# Reshaping a Nanobody Against SixA, One Variant at a Time

The binder covers a patch of mixed character on its target: charged side chains of both signs, exposed backbone in a loop, and a few small greasy spots. The target is SixA, a phosphohistidine phosphatase from Methylococcaceae, an enzyme that removes phosphate from histidine. The binder is a nanobody, whose three variable loops (CDR1 to CDR3) do most of the touching. Every structure and every outcome here was computed, not measured, so whether any of these designs really binds is unknown.

Target sequence: MAKTLMLLRHGKSDWEVDADDFNRPLKKRGKKAAVRIGQWMRKQKLKPGLIVTSPAVRAQTTAERASEALGFAGAEIIRDQRLYEAELADFKAVLSDCPADIGRILLVGHNPGLETLLHYLVAGIEMPDDGKLLATATLAVLTMPSDWTELNEHCAKLVSITRASSLS

Starting nanobody: QVQLVETGGGLVQAGGSLRLSCAASGNIFSNTPVGWFRQAPGKQRELVAAIYRRGRLYYADSVKGRFTISRDNTKGSVYLQMNSLKPEDTAVYYCAALARVSPDRYRLYWGRGTQVTVSS

Backbone model:
């Protein structure tokens, strides 16, 4: 059975707060964008069976707000350090460690790792006019092989890329 | 309702050892990902060690070679053996297990935590 991978880049973060990178929080509009993405996912019936996030504050907050909007009252979100400053091997490890029978997974993380993963998984992705494939609060939805351990180059099909800013 | 109970925390001198245990209500440790997290004051909770599906093990870099996670399926228990403890290991340690809550959804369940304090 084909599986669904969803990749979400964290919302707009607040560079004016005096915090190190790990603890830099979302801006108010970044939190709102996360909610809009979660609401859109719910309307599209894209409810994940598992949510895994980088523990960086901006990613974790994005995951929390999107999860709440999806209707996951009291839902647990897995924080996995391997998604912070992730390389391709980290993404492969995180996915291979998930339960085999999960059909839909949401990963919340950062660039450049998420864009690198997307280009690895999907052949021939056309860049948008502004050159920002995964802007903040942007969700990519992929059709994946039936086994989370089979993450080979160009193994996925791109279903959609949705920016929170394009949602009404 | 799933409940996890940690035991084995306490105060120990640097260089010492502790063994944490986690017992669960229900049948949640069979072939599901389980792990230990820790949270030091003012810090975010971090994954320390895990047993994933098919028995694959994970250890955070800061504990590799010092900590060992294990599972006893007959007793329904998960353990964390902590050797060569450092003051930096001081934290509340939480057992966690990923359990199915519906045919296509999993949720991470947490224990209440056990304090580990390593004095210099």
């Amino acid at each position: 059975m084909a599986k669904t991978l969803m990749l979400l880049r964290h919302g707009k973060s607040d560079w004016e707060v005096d915090a190190d990178d790990f603890n830099r929080p979302l801006k108010k509009r970044g939190k709102k964008a996360a909610v809009r993405i979660g609401q859109w996912m719910r309307k599209q019936k894209l409810k994940p069976g598992l949510i895994v996030t980088s523990p960086a504050v901006r990613a974790q907050t994005t995951a929390e707000r999107a999860s709440e909007a999806l209707g996951f009252a009291g839902a647990e979100i897995i924080r996995d350090q391997r998604l912070y400053e992730a390389e391709l091997a980290d993404f492969k490890a995180v996915l291979s460690d998930c339960p085999a029978d999960i059909g839909r997974i949401l990963l919340v993380g950062h660039n450049p790792g998420l864009e690198t993963l997307l280009h690895y998984l999907v052949a021939g992705i056309e860049m948008p006019d502004d050159g920002k494939l995964l802007a903040t609060a942007t969700l990519a939805v992929l059709t994946m092989p039936s086994d989370w351990t089979e993450l080979n180059e160009h193994c996925a099909k791109l279903v959609s890329i949705t920016r929170a800013s394009s949602l009404s | 309702q799933v409940q996890l109970v940690e035991t084995g925390g306490g105060l120990v001198q640097a260089g010492g050892s502790l063994r944490l245990s986690c017992a669960a209500s229900g049948n949640i440790f069979s072939n599901t990902p389980v792990g230990w997290f820790r949270q030091a004051p003012g810090k975010q909770r971090e994954l320390v060690a895990a047993i994933y599906r098919r028995g694959r093990l994970y250890y955070a870099d800061s504990v590799k070679g010092r900590f060992t996670i294990s599972r006893d399926n007959t007793k329904g228990s998960v353990y964390l053996q902590m050797n060569s403890l450092k003051p930096e290991d001081t934290a509340v340690y939480y057992c966690a297990a990923l359990a199915r809550v519906s045919p296509d959804r999993y949720r991470l369940y947490w224990g209440r935590g056990t304090q580990v304090t390593v004095s210099s």

Residues are numbered sequentially along each chain. In the starting model, the nanobody's CDR2 lay over the target's R82 and the stretch from S96 to P99. Its CDR3 reached the target's G49, E76, I78 and D101. Each variant below was compared with the template, the best design so far.

## 1. P to Q at position 33, S to D at position 102

This variant left computed binding about where it was, and the template stayed. In CDR1, P33 had rested against the target's P99; Q33 only grazed the target's I78. Position 102, in CDR3, had no steady target contact before or after. Nearby, the binder's Y52 lost its hydrogen bond to the target's R82, while R54 settled against the target's S96. These losses and gains may have roughly offset each other.

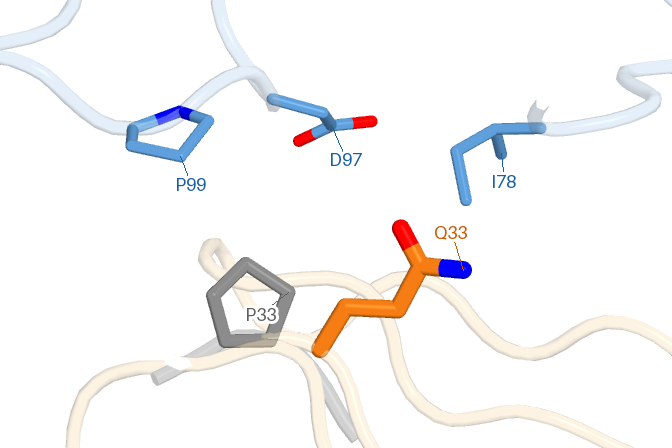
P to Q at position 33 of the nanobody, with the old side chain in gray, the new one in orange and the target's I78, D97 and P99 in blue. In every panel, a dashed line is a polar contact in that particular model; a bond that most other predictions lack is treated as absent in the text.

## 2. Y to L at position 52, R to Y at position 105

Computed binding went down, so the template was kept. In CDR2, Y52 had hydrogen-bonded to the target's R82 and lain against its D97. In CDR3, R105 had rested on the target's G49 and F72, though close to the like-charged K47. The variant had no pose reliable enough to show new contacts. L52 cannot make a side-chain hydrogen bond, which may be part of the cost, but the two swaps were not separated.

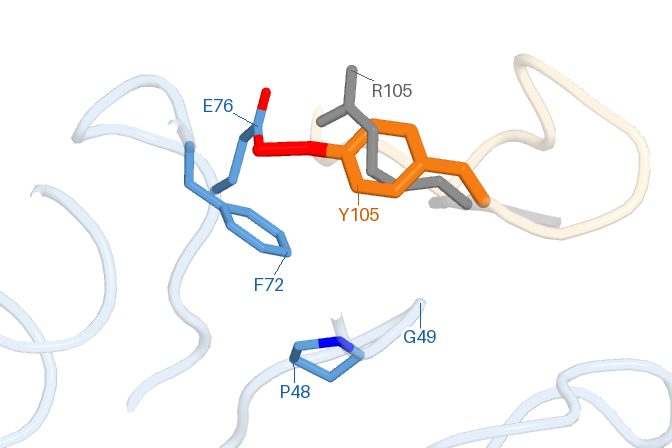
R to Y at position 105 of the nanobody, near the target's P48, G49, F72 and E76.

## 3. R to H at position 56, Y to T at position 58, R to F at position 100

Here too computed binding fell, and the template was unchanged. R56 in CDR2 had formed a salt bridge with the target's D97 while sitting near the like-charged R82, which Y58 also touched. R100 in CDR3 had paired with the target's D101. No trustworthy pose emerged for the variant. F100 carries no charge to offer D101, a likely contributor, though any of the three swaps could have mattered.

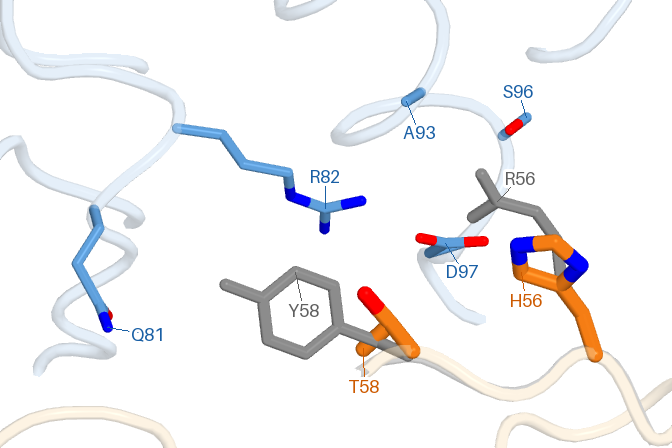
R to H at position 56 and Y to T at position 58, laid onto the earlier design's pose, with the target's Q81, R82, A93, S96 and D97.

## 4. P to Q at position 33, V to A at position 101

Computed binding went up by a large margin, and this variant became the template. Q33 again gave up P99 for a light touch on the target's I78, and position 101 in CDR3 had no steady target contact with either residue. Around them, the binder's R53 gained a hydrogen bond to the backbone of the target's D97, and the backbone of R54 bonded to D97 as well. Those added bonds may have helped. Since Q33 had also appeared in the first variant, without a gain, it cannot explain the jump by itself.

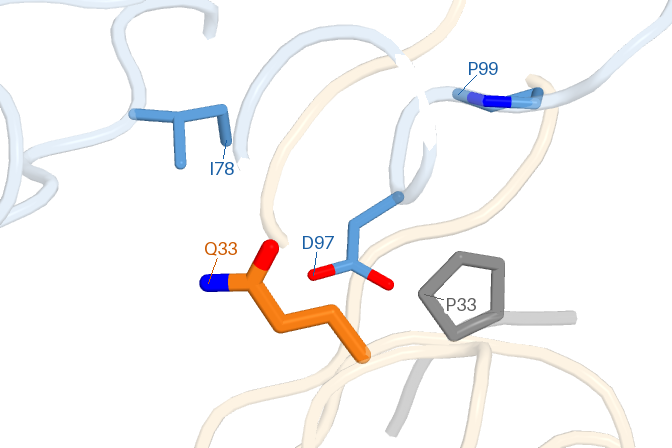
P to Q at position 33 of the nanobody, beside the target's I78, D97 and P99.

## 5. Y to I at position 52, Y to T at position 58

Computed binding dropped sharply, and the template stood. Y52 had lain against the target's R82 and D97, and Y58 against its Q81. The variant's pose was too uncertain to read. Both swaps removed an aromatic ring, so lost contact area is a plausible cause, but the pair was tested only together.

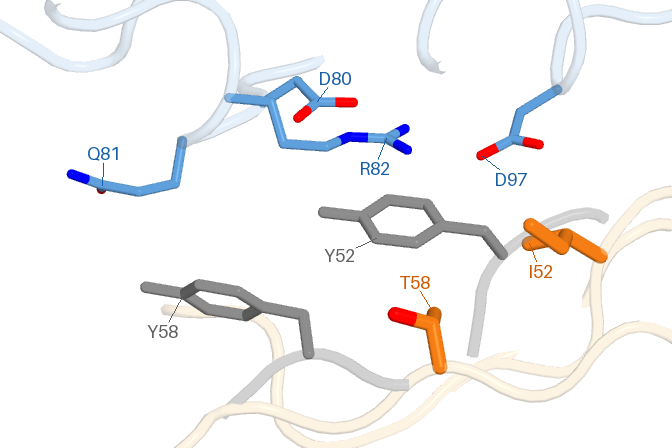
Y to I at position 52 and Y to T at position 58 of the nanobody, near the target's D80, Q81, R82 and D97.

## 6. Y to D at position 52, R to V at position 107

This variant also sent computed binding far down, leaving the template in place. Y52 had been flat against the target's R82 and D97, and R107 in CDR3 had touched the target's E76. Again the model offered no dependable pose. A negative D52 close to the negative D97 was probably unwelcome, while V107 gave up a positive charge near E76; the two effects cannot be told apart.

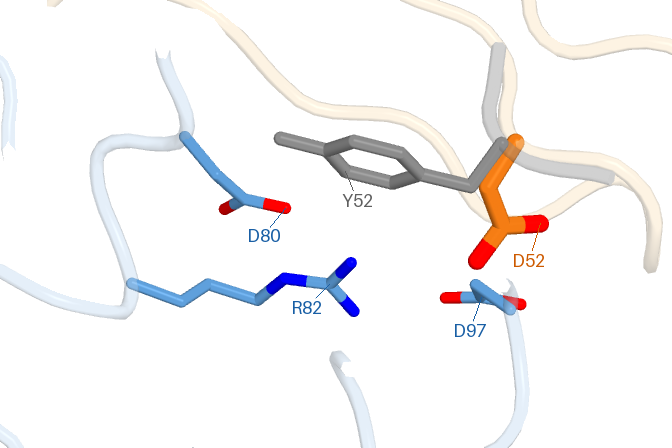
Y to D at position 52 of the nanobody, laid onto the earlier design's pose, with the target's D80, R82 and D97.

## 7. R to F at position 53, D to Y at position 104

Computed binding went far down, and the template did not change. R53 in CDR2 had hydrogen-bonded to the backbone of the target's S96, D97 and C98. F53 leaned on the target's P99 and A100 instead, and its side chain cannot form such bonds, which probably hurt. The binder's R54 moved to new partners, including a salt bridge with the target's D147, but lost its backbone bond to D97. At position 104 in CDR3, contact was slight before and after.

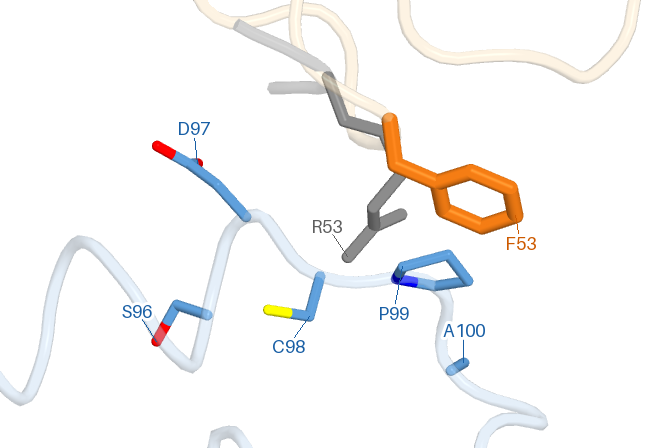
R to F at position 53 of the nanobody, with the target's S96, D97, C98, P99 and A100.

## 8. R to W at position 53, R to M at position 56, R to H at position 105

With these three swaps, computed binding was again much lower, and the template held. R53 had its bonds to the target's backbone, R56 sat near the like-charged R82, and R105 formed a salt bridge with the target's E76. No reliable pose was found. Losing R53's bonding pattern is a likely reason, since the bulky W53 is a poor stand-in for a long, charged side chain, but the swaps at 56 and 105 cloud the picture.

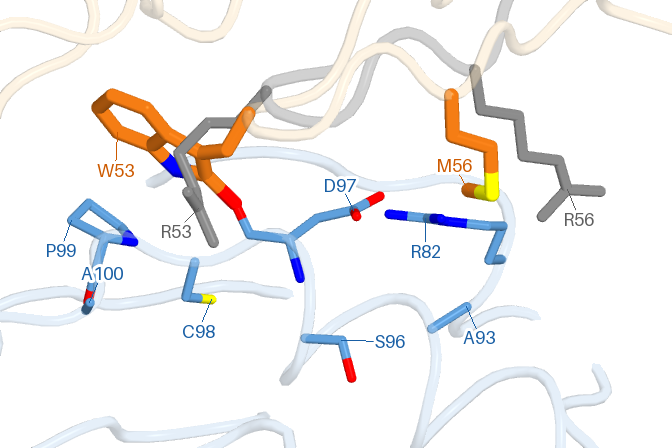
R to W at position 53 and R to M at position 56 of the nanobody, near the target's R82, A93, S96, D97, C98, P99 and A100.

## 9. R to F at position 53, R to L at position 100

Computed binding fell a long way, and the template remained. R53 had bonded to the target's backbone, and R100 had paired with the target's D101. The model could not place the variant with confidence. Both replacements are uncharged and greasy, so neither could replace the polar contacts it removed, a probable cause that does not say which swap cost more.

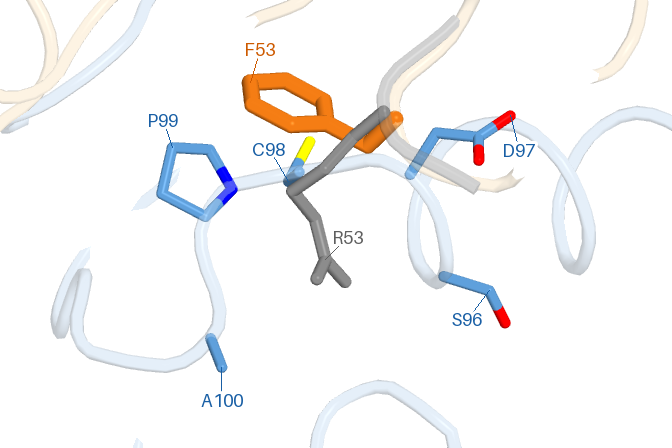
R to F at position 53 of the nanobody, laid onto the earlier design's pose, with the target's S96, D97, C98, P99 and A100.

## 10. R to S at position 56, Y to D at position 58, A to G at position 99

Computed binding went up, and this variant became the template. S56 touched the target's R82 and D97 only lightly, where R56 had crowded R82 with a like charge; easing that repulsion may have helped. D58 made slight contact with the target's Q81, which Y58 had covered more fully. Position 99 in CDR3 had no steady contact either way. Meanwhile the binder's Y52 gained a hydrogen bond to the target's D80. The three swaps share the credit.

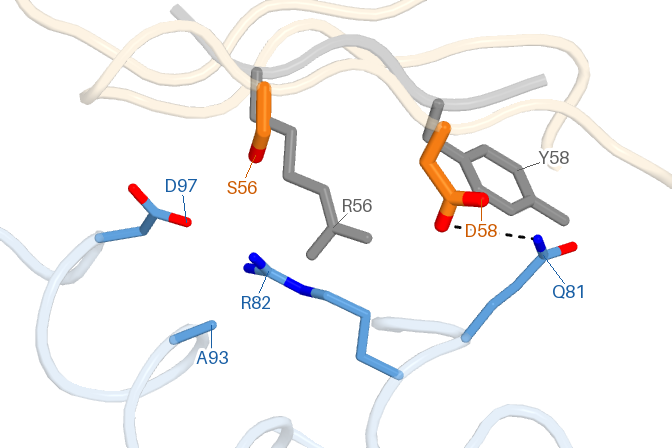
R to S at position 56 and Y to D at position 58 of the nanobody, with the target's Q81, R82, A93 and D97.

## 11. S to N at position 30, R to K at position 100

Another rise in computed binding followed, and the template moved on to this variant. Position 30, in CDR1, had no steady target contact with S or N. K100 kept the salt bridge to the target's D101, as expected of another positive side chain, and the binder's Y106 now also rested on D101. These small changes do not clearly explain the gain.

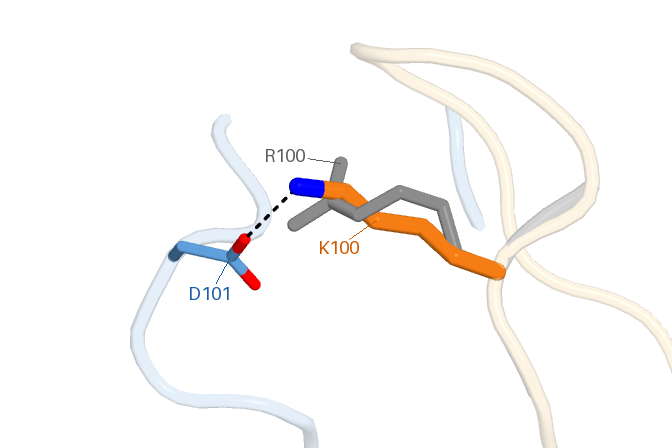
R to K at position 100 of the nanobody, facing the target's D101.

## 12. L to T at position 57, D to S at position 58

Computed binding went up once more, and the template was updated. D58 had sat near the target's D80, so removing one of two like charges probably helped. S58 lightly touched the target's Q81 and R82, and position 57 had no steady contact before or after. Elsewhere, the binder's S56 gained a hydrogen bond to R82, and its framework residues F37 and L47 came to rest on the target's R79. R107 lost its contact with E76.

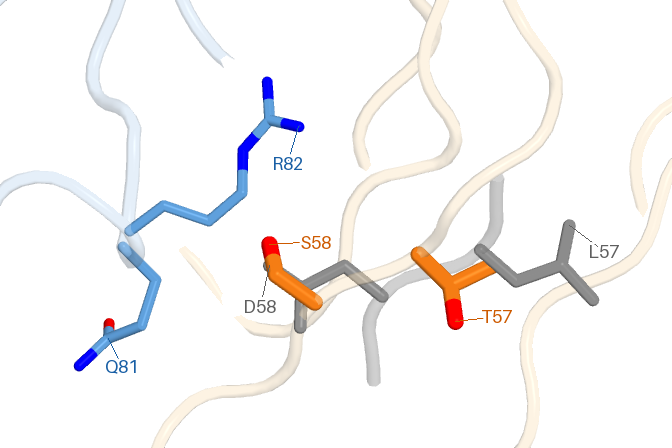
D to S at position 58 and L to T at position 57 of the nanobody, near the target's Q81 and R82.

## 13. Y to F at position 52, Y to W at position 106

Computed binding went down, and the template stayed as it was. F52 still lay against the target's D80, R82 and D97 but lost the hydrogen bond to D80, as F has no hydroxyl. In CDR3, W106 kept a hydrogen bond to the target's D101 yet lost the backbone pairing with G49. Either loss could have contributed.

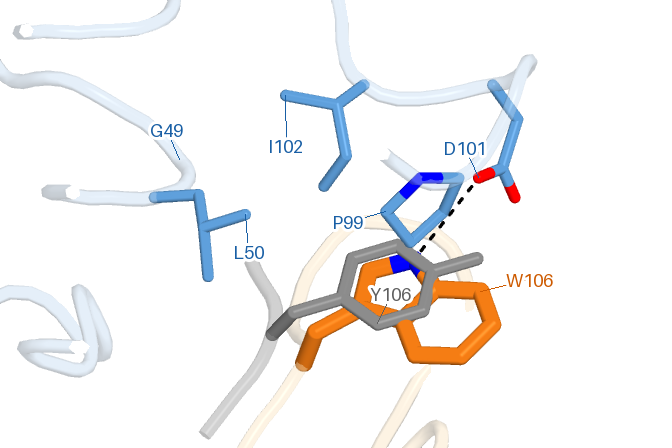
Y to W at position 106 of the nanobody, with the target's G49, L50, P99, D101 and I102.

## 14. Y to L at position 52, Y to K at position 106

This time computed binding sank steeply, with no change of template. Y52 had combined ring contact with a hydrogen bond to the target's D80; Y106 had touched the target's P99, D101 and I102 and paired with G49 through the backbone. The variant's pose was not dependable. Losing two aromatic side chains at once probably cost contact on both loops.

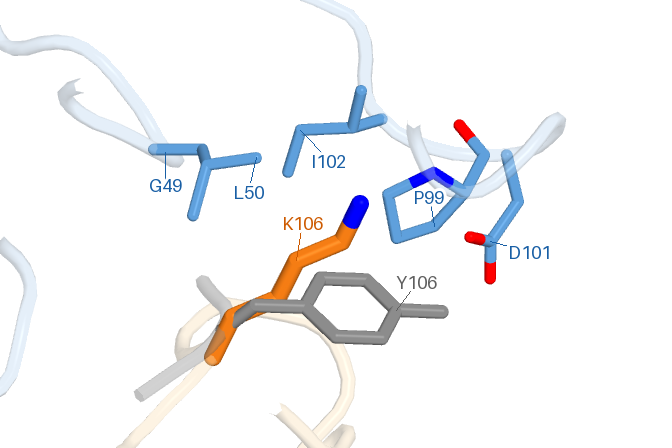
Y to K at position 106 of the nanobody, laid onto the earlier design's pose, with the target's G49, L50, P99, D101 and I102.

## 15. I to T at position 28, K to R at position 100

Computed binding barely moved, and the template was retained. R100 held the same salt bridge to the target's D101 as K100 had, which fits a site that needs a positive charge more than one particular residue. Position 28, in CDR1, had no steady target contact with either side chain.

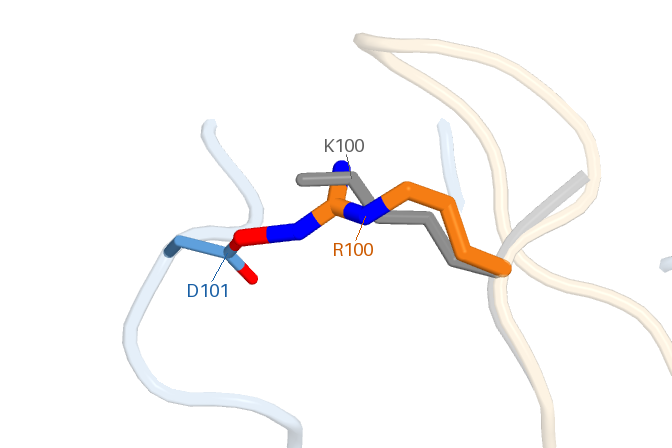
K to R at position 100 of the nanobody, facing the target's D101.

## 16. Y to L at position 52, Y to R at position 59

Computed binding went down heavily, and the template was kept. L52 held on to the target's D97 alone, losing D80 and R82, probably because it is smaller and cannot hydrogen-bond. Y59 in CDR2 had only skimmed the target's Q81, and R59 had no steady contact. The whole pose shifted, and the bonds from the binder's R45 backbone to R79 and from S56 to R82 disappeared.

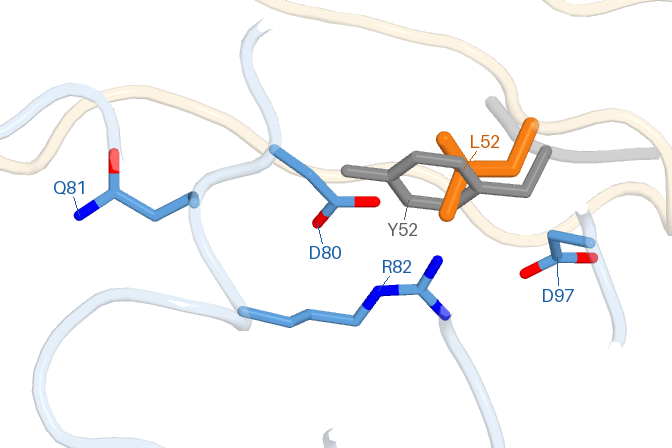
Y to L at position 52 of the nanobody, near the target's D80, Q81, R82 and D97.

## 17. Y to H at position 52, L to F at position 108

Computed binding was far lower, so the template carried through. H52 hydrogen-bonded to the target's R82 and still touched D97, but lost its contacts with D80. In CDR3, F108 stayed against the target's I78 while the backbone pairing with A75 was lost. The loss of those bonds may have mattered, though the contacts that remained make so large a drop hard to explain fully.

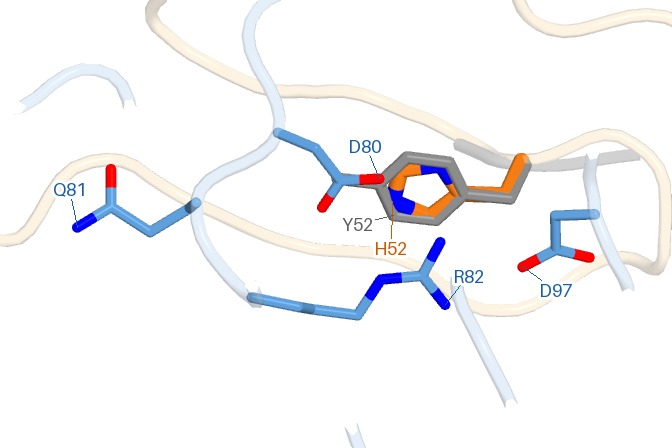
Y to H at position 52 of the nanobody, with the target's D80, Q81, R82 and D97.

## The best design

The best design was the variant from section 12, with computed binding far above that of the start. It carried Q33, A101, S56, S58, G99, N30, K100 and T57.

Best nanobody: QVQLVETGGGLVQAGGSLRLSCAASGNIFNNTQVGWFRQAPGKQRELVAAIYRRGSTSYADSVKGRFTISRDNTKGSVYLQMNSLKPEDTAVYYCAALGKASPDRYRLYWGRGTQVTVSS

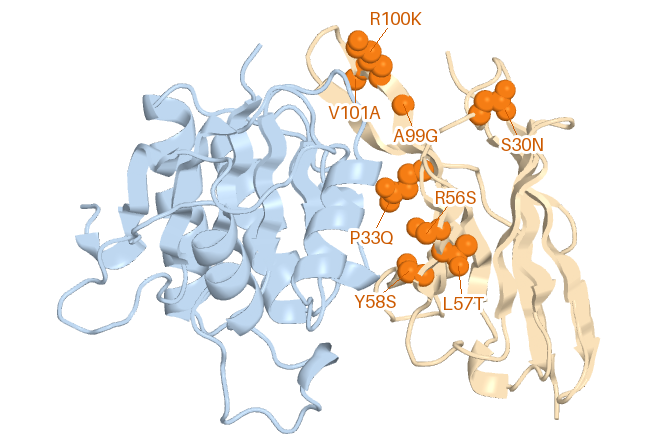
The whole final complex, with the target in pale blue, the nanobody in pale orange and the side chains that differ from the start as orange spheres.

## What this target wants from a binder

The predictions favor Y at position 52, where an aromatic ring and a hydroxyl together met the target's D80, R82 and D97. L, I, D, F and H all came with lower computed binding, though always beside another swap. They also favor R at 53, a long, charged side chain able to bond to the backbone of the target's S96, D97 and C98; F and W both accompanied large drops.

Position 100 calls for a positive charge opposite the target's D101. K and R looked interchangeable, while the uncharged F and L appeared only in variants that lost ground. At 106, Y is the safer choice, since W and K each came with a decline. R105, facing the target's E76, and L108, against I78, also look worth keeping, on thinner evidence.

Near the target's R82, small polar residues served well: S at 56 and S at 58 were both part of gains. T at 58 appeared only in losing combinations, so that preference is not settled. What to avoid is a like charge crowding R82 or D80, and greasy replacements for the arginines that bond to the target. Finally, swaps at positions without steady contact, such as 30, 99 and 101, accompanied gains that the contacts do not explain, so they merit testing one at a time.